# Reshaping a minibinder against Methylobacterium FtsZ

A tryptophan sits on a strand of the target, next to a helical patch of hydrophobic side chains. This site belongs to the cell division GTPase FtsZ from Methylobacterium, and the sequence used here may represent just one domain.

Target sequence: MQTFRLRVAFRDQRGVVRPPVRDEIVRAANLREAISALLSNADSLIVDGTNLAWLTDNDQNMVWSLRMDEHNAETT

Starting binder, 71 residues: MSKKKKKIKKVTIYDLKDGDEYEVYFYYEETDKGPTLLEFKIEFKPNPSLLKEVLKFAFKIMKKLKIKPKQ

The two are predicted to dock like this:
Amino acid sequence: MQTFRLRVAFRDQRGVVRPPVRDEIVRAANLREAISALLSNADSLIVDGTNLAWLTDNDQNMVWSLRMDEHNAETT
Amino acid sequence: MSKKKKKIKKVTIYDLKDGDEYEVYFYYEETDKGPTLLEFKIEFKPNPSLLKEVLKFAFKIMKKLKIKPKQ
Repeated sequence: MQTFRLRVAFRDQRGVVRPPVRDEIVRAANLREAISALLSNADSLIVDGTNLAWLTDNDQNMVWSLRMDEHNAETT
Repeated sequence: MSKKKKKIKKVTIYDLKDGDEYEVYFYYEETDKGPTLLEFKIEFKPNPSLLKEVLKFAFKIMKKLKIKPKQ
């Protein structure tokens, strides 16, 4: 079993990440299983007012990230 | 005449261990009946290891954002 840390936050338009609104320990056999479990539970990753989620390992290395962006499409 | 707003929601997922990158695009418009999907696109590197999981997640995103499929 491996331990990862999930954080979910808002990253503003200037690239500044605000304090996480979620900061949780994820235990899984490996990174792929951790990612699969998170993707299966959208509520853990898609939190109102946030646009960024990431996992770090026990050495605090970023091993996975998810970012959401939204903008108006240009008209043709 | 039209006042429909078109928007793009982009979700970028990076698996740094395997080097997988997924870019998911929802092209949608806001209508009187709510957001309606115009086009779905996903881009990924060859040999994606999590494509099935990312696609299932994309469906869950649409449901959570209440984006309805085009009829």

The binder's first strand pairs with the target strand carrying that tryptophan, W64, while its helix lies against target L39, A42 and I46. All structures and outcomes here are computer predictions of binding, with nothing measured. Each step mutates the parent sequence, meaning the best design so far, and is compared with it.

## T12->W/Y14->I/L16->I

Q: Binder T12 and Y14 on the first strand, and L16 in the following loop, make backbone hydrogen bonds to target R67, S65 and V63, respectively. What happens when all three change?

A: The prediction stays about level, and the parent sequence is kept. The binder shifts, placing W12 against target M68 through E70, I14 against L66 and M68, and I16 against W64 and L66. The strands appear to pair in a different, comparably favorable register.

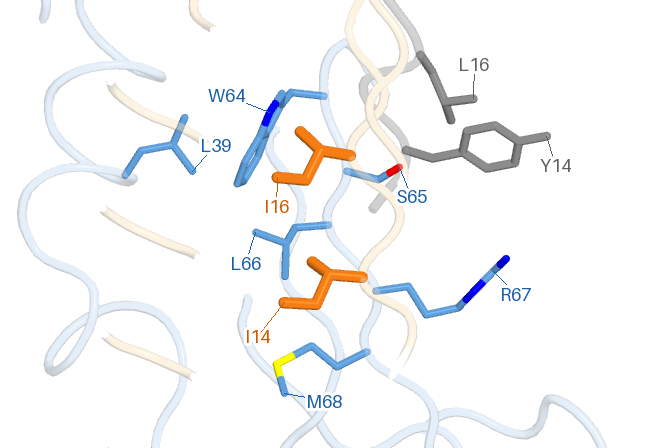
L16->I and Y14->I near target W64, L66 and M68, with the old binder overlaid on the new pose, old side chains gray, new ones orange and target residues blue. Throughout, dashed lines are the polar contacts of just the one model drawn; the text goes by what most predictions agree on, which may be fewer bonds.

## V24->F/P35->V

Q: Binder V24 and P35, on the second and third strands, have no lasting contact with the target. Does replacing them matter?

A: Little changes in silico, and neither mutation is retained. The new side chains also make no steady target contact, which probably explains the tie.

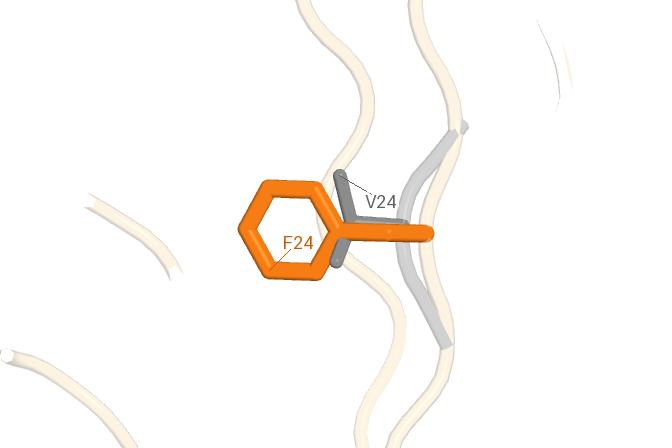
V24->F, with no target residue near enough to draw.

## Y14->H/D15->N

Q: On the binder's first strand, Y14 pairs with target S65, while D15 only grazes target L31, I35, V63 and W64. How do histidine and asparagine fare?

A: This design outperforms in silico and becomes the parent sequence. H14 keeps the backbone bond, N15 rests against target I35, and binder L16 adds contact with target W64. Removing a negative charge beside hydrophobic residues plausibly helps, though the two mutations are not tested separately.

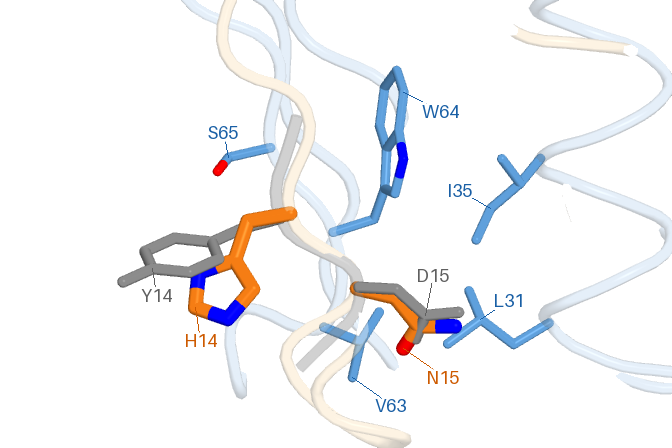
D15->N and Y14->H beside target L31, I35, V63, W64 and S65.

## K9->N/H14->F

Q: Binder K9, on the first strand, forms a salt bridge with target E70, and H14 pairs with target S65. What do an amide and a phenyl ring do here?

A: They bring a predicted loss and are discarded. N9 touches target E70 without the salt bridge, and F14 keeps the backbone bond. Binder E53 gains a hydrogen bond to target S36, but binder L16 leaves target W64. Either lost interaction could contribute.

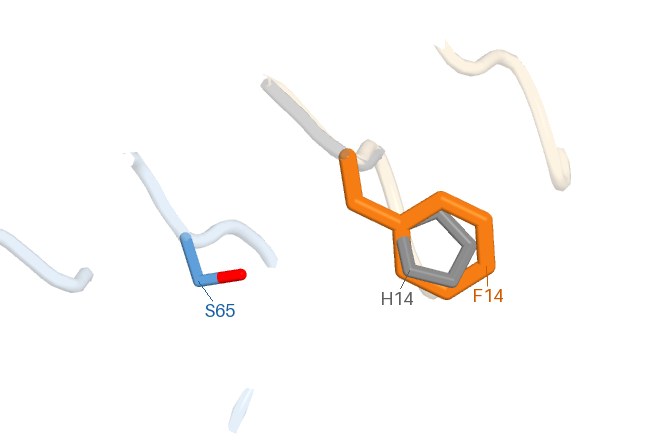
H14->F next to target S65.

## L16->F/F57->M/K64->M

Q: Binder L16 covers target M62 through W64. On the binder helix, F57 nestles among target L39, A42, L45, I46 and L66, and K64 forms a salt bridge with target D43. How does this trio of mutations compare?

A: It underperforms in silico, so the parent sequence stands. F16 contacts target M62 and V63, M57 moves to target I35, L39 and W64, and M64 trades the salt bridge for contact with target S44 and L45. Flexible methionine may fill the hydrophobic patch less well than a ring, but the lost charge could matter too.

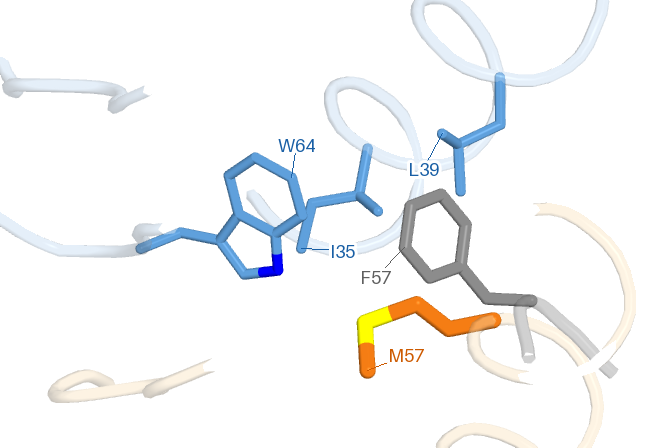
F57->M near target I35, L39 and W64, with the old binder overlaid on the new pose.

## H14->F/L16->A/K64->L

Q: Binder H14 pairs with target S65, L16 lies over target M62 through W64, and K64 meets target D43 and I46. What follows from these nonpolar replacements?

A: A predicted loss follows, and none is kept. The backbone bonds survive, but A16 reaches only target V63, and L64 touches target A42 and D43 with no charge to offer. Reduced packing and the missing salt bridge are both plausible costs.

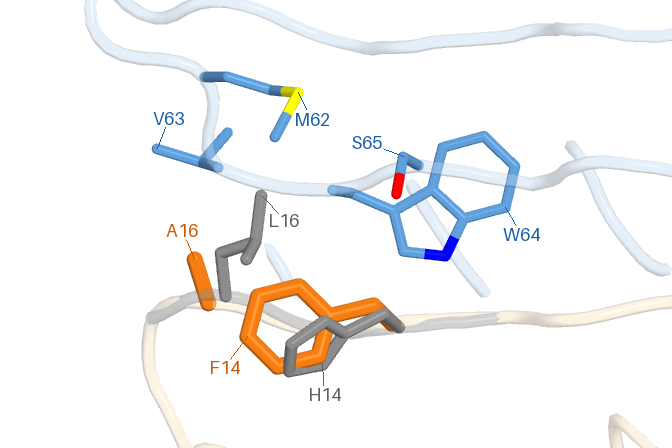
L16->A and H14->F along target M62 through S65.

## T12->D/F57->E

Q: Binder T12 pairs with the backbone of target R67, and F57 occupies the hydrophobic patch around target L39 and L66. What is the effect of two acidic side chains?

A: The predicted loss is large, and the design is dropped. No reliable pose emerges, so new contacts cannot be assigned. Burying glutamate's charge among hydrocarbons is a likely penalty, although aspartate, a poor strand former, may also contribute.

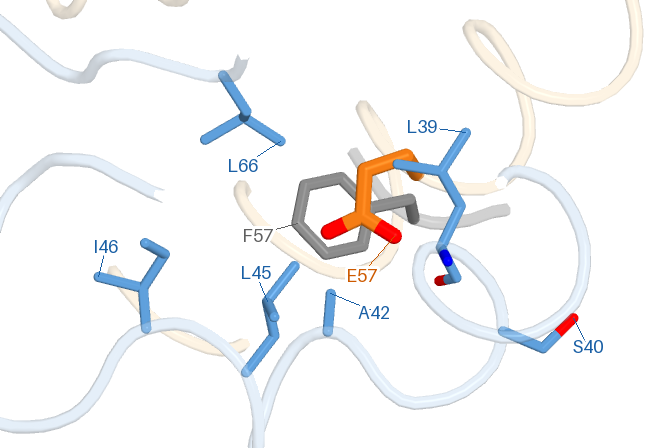
F57->E with target L39, A42, L45, I46 and L66.

## K10->R/E53->R/F57->L

Q: Binder K10, on the first strand, pairs with target D69. On the helix, E53 skims target R32, S36 and L39, and F57 fills the hydrophobic patch. How do two arginines and a leucine perform?

A: They roughly match the parent sequence, which stays. R10 adds a salt bridge to target D69, R53 hydrogen-bonds to target S36 and S40, and binder D20 gains a salt bridge to target R32. L57 contacts only target A42 and I46, so polar gains may offset thinner packing.

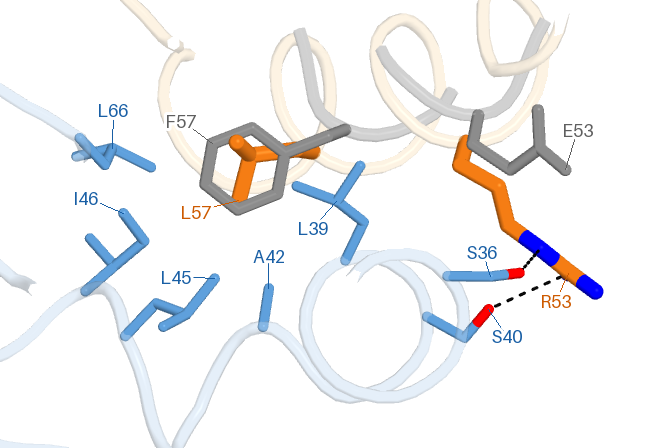
F57->L and E53->R facing target S36, L39, S40, A42 and I46.

## K9->Q/N15->I

Q: Binder K9 has its salt bridge to target E70, and N15 rests on target I35. What happens with glutamine and isoleucine?

A: The design underperforms by a wide margin in silico and is set aside. Q9 now hydrogen-bonds to target N72, and I15 lies against target W64 and L66, while binder K6, V11 and I13 each lose a contact. Isoleucine may pull the strand out of alignment by favoring another hydrophobic spot, though its effect is not isolated.

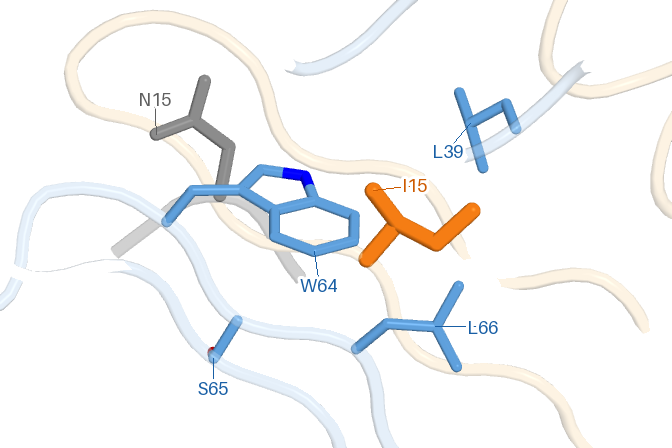
N15->I near target L39, W64, S65 and L66, with the old binder overlaid on the new pose.

## L16->F/L50->K/E53->R

Q: Binder L16 covers target M62 through W64, loop residue L50 leans on target R32 and I35, and E53 lightly brushes the same target helix. How does this combination fare?

A: It gives a large predicted loss and is not retained. F16 extends to target S65, but K50 has no stable target contact and R53 sits near the positive target R32. Lost packing and charge repulsion are likely causes. Because E53->R also appears in an earlier tie, its effect may depend on its neighbors.

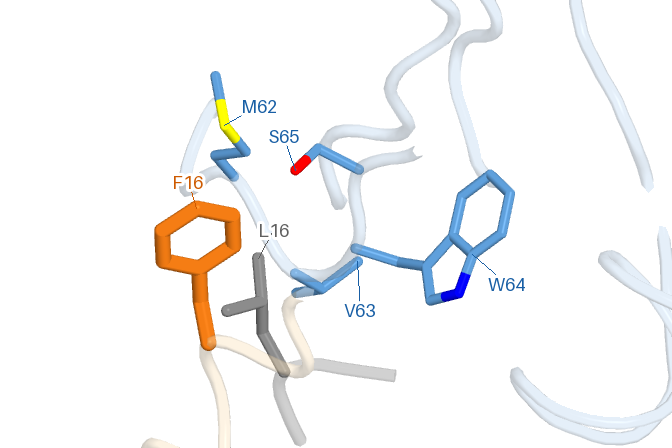
L16->F beside target M62, V63, W64 and S65.

## K6->L/L16->F/K45->S

Q: Binder K6, on the first strand, makes a backbone bond to target A73, and L16 covers target M62 through W64. K45, on the third strand, has no regular target partner. What do these mutations yield?

A: They yield a predicted gain, and all three enter the parent sequence. L6 adds packing against target A73, and F16 spans target M62 through S65. S45 remains uninvolved, and binder I61 loses contact with target I46. Broader packing at both ends of the paired strand may explain the gain.

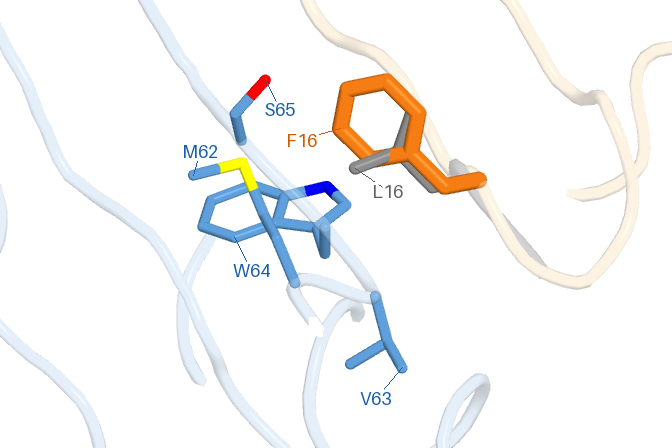
L16->F alongside target M62 through S65.

## N15->H/F16->L/K64->R

Q: Binder N15 touches target I35, F16 spans target M62 through S65, and K64 hydrogen-bonds to the backbone of target I46. Where do these replacements leave the design?

A: It underperforms in silico, leaving the parent sequence in place. H15 adds a hydrogen bond to target W64, and R64 forms salt bridges with target D43 and D48, yet L16 covers only target M62 and V63. The ring's lost packing may outweigh the new polar bonds, which must compete with water.

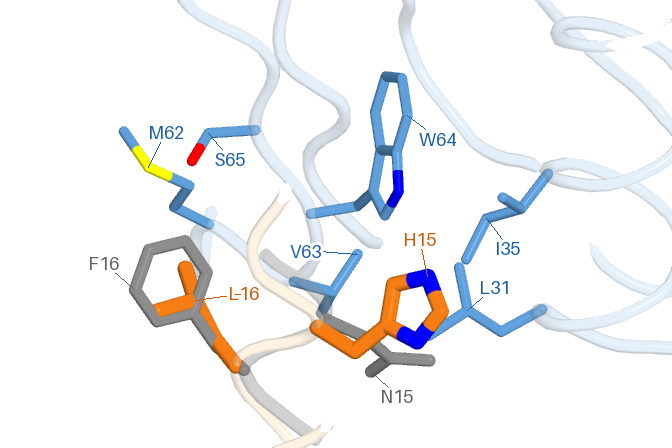
F16->L and N15->H near target L31, I35 and M62 through S65.

## K9->L/V24->I/I61->V

Q: Binder K9 lies against target E70, V24 has no steady target contact, and helix residue I61 just reaches target M68. What comes of three aliphatic replacements?

A: The result is a predicted gain and a new parent sequence. V61 meets target I46, L9 only grazes target M68 through E70, and I24 stays off the interface. Binder K64 loses its hydrogen bond to target I46. Valine may fit the helical patch better, but the contacts do not clearly explain the result.

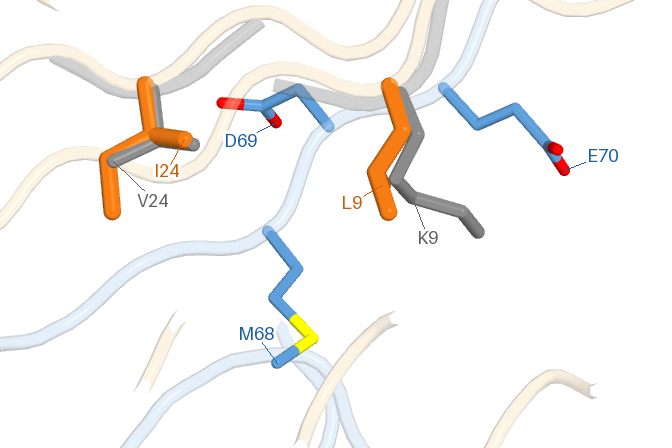
K9->L and V24->I, with target M68, D69 and E70.

## T31->D/S49->T/K66->G

Q: Of these binder loop residues, S49 faintly touches target R32, while T31 and K66 lack lasting target contacts. Does the prediction move?

A: It holds roughly steady, and the parent sequence is unchanged. T49 still only brushes target R32, and D31 and G66 find no partner, consistent with peripheral roles.

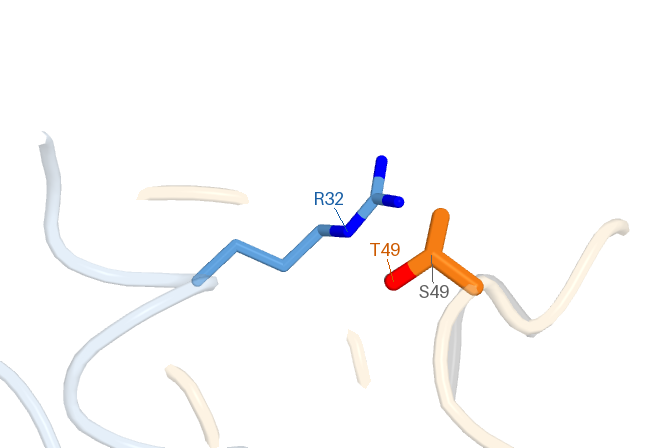
S49->T near target R32.

## D20->E/S49->T

Q: Binder D20, on the second strand, makes no persistent target contact, and S49 skims target R32. What does one more carbon on each side chain do?

A: The designs essentially tie in silico, so neither mutation is carried forward. E20 forms a salt bridge with target R32, and T49 hydrogen-bonds to it and lies against it. Shedding water and immobilizing side chains may cost about as much as these bonds return.

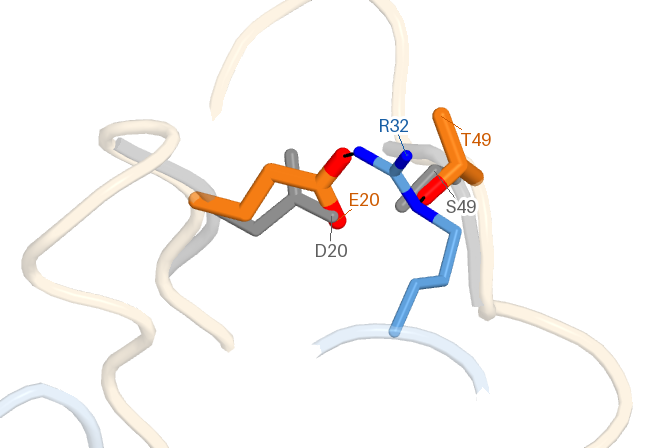
S49->T and D20->E around target R32.

## L6->A/L9->N/F16->L

Q: Binder L6 rests on target A73 and T75, L9 grazes target M68 through E70, and F16 spans target M62 through S65. How do smaller side chains compare?

A: They underperform in silico and are discarded. Backbone bonds persist and N9 remains marginal, but A6 loses its packing and L16 retreats to target M62 and V63. This again suggests that coverage at the strand's ends matters.

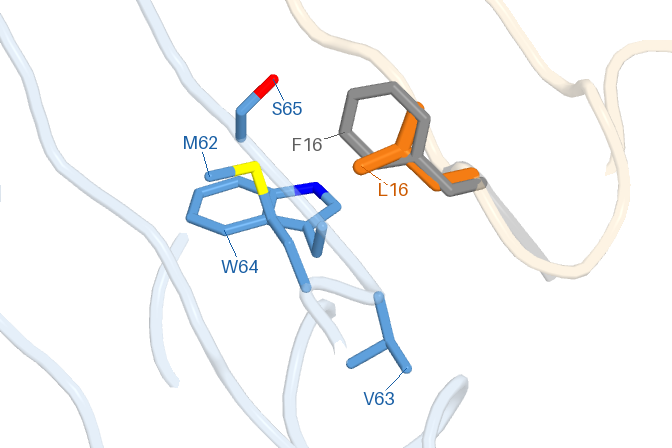
F16->L beside target M62 through S65.

## What this target wants from a binder

The best design comes from the K9->L/V24->I/I61->V step and also carries Y14->H/D15->N and K6->L/L16->F/K45->S. It far outperforms the starting binder in silico, with a confidently predicted interface.

Final sequence: MSKKKLKILKVTIHNFKDGDEYEIYFYYEETDKGPTLLEFKIEFSPNPSLLKEVLKFAFKVMKKLKIKPKQ

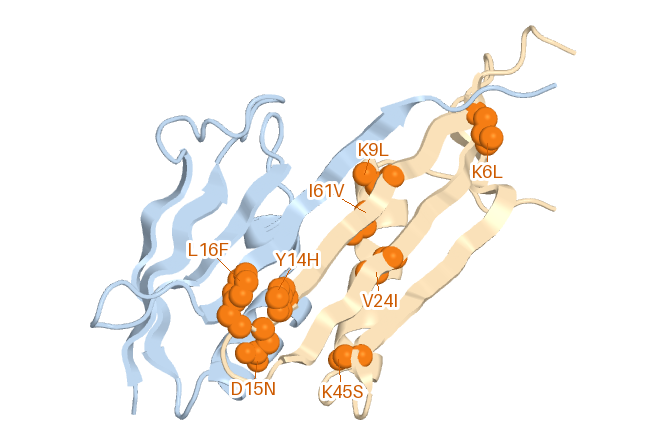
The final complex, with the target pale blue, the binder pale orange and side chains that differ from the start as orange spheres.

The predictions favor a long strand pairing, with binder positions 6, 8, 10, 12, 14 and 16 bonded to the backbone of target A73, H71, D69, R67, S65 and V63. Between them, hydrophobic binder V11 and I13 cover target W64, L66 and M68. The favored combination has leucine at binder position 6, histidine at 14, neutral asparagine at 15 and phenylalanine at 16. None is tested alone, and F16 also appears in two designs with predicted losses.

Against the target's helical patch, the predictions favor hydrophobic binder side chains: L50 on target R32 and I35, F57 between target L39 and L66, and V61 on target I46. At the rim, binder K60 bonds to the backbone of target S40, and positive K64 complements target D43.

The largest predicted losses suggest avoiding acids at binder positions 12 and 57, paired positive charges at 50 and 53, and isoleucine at 15 combined with glutamine at 9. Extra salt bridges do not reliably improve the prediction, so preserving strand pairing and hydrophobic coverage appears to come first.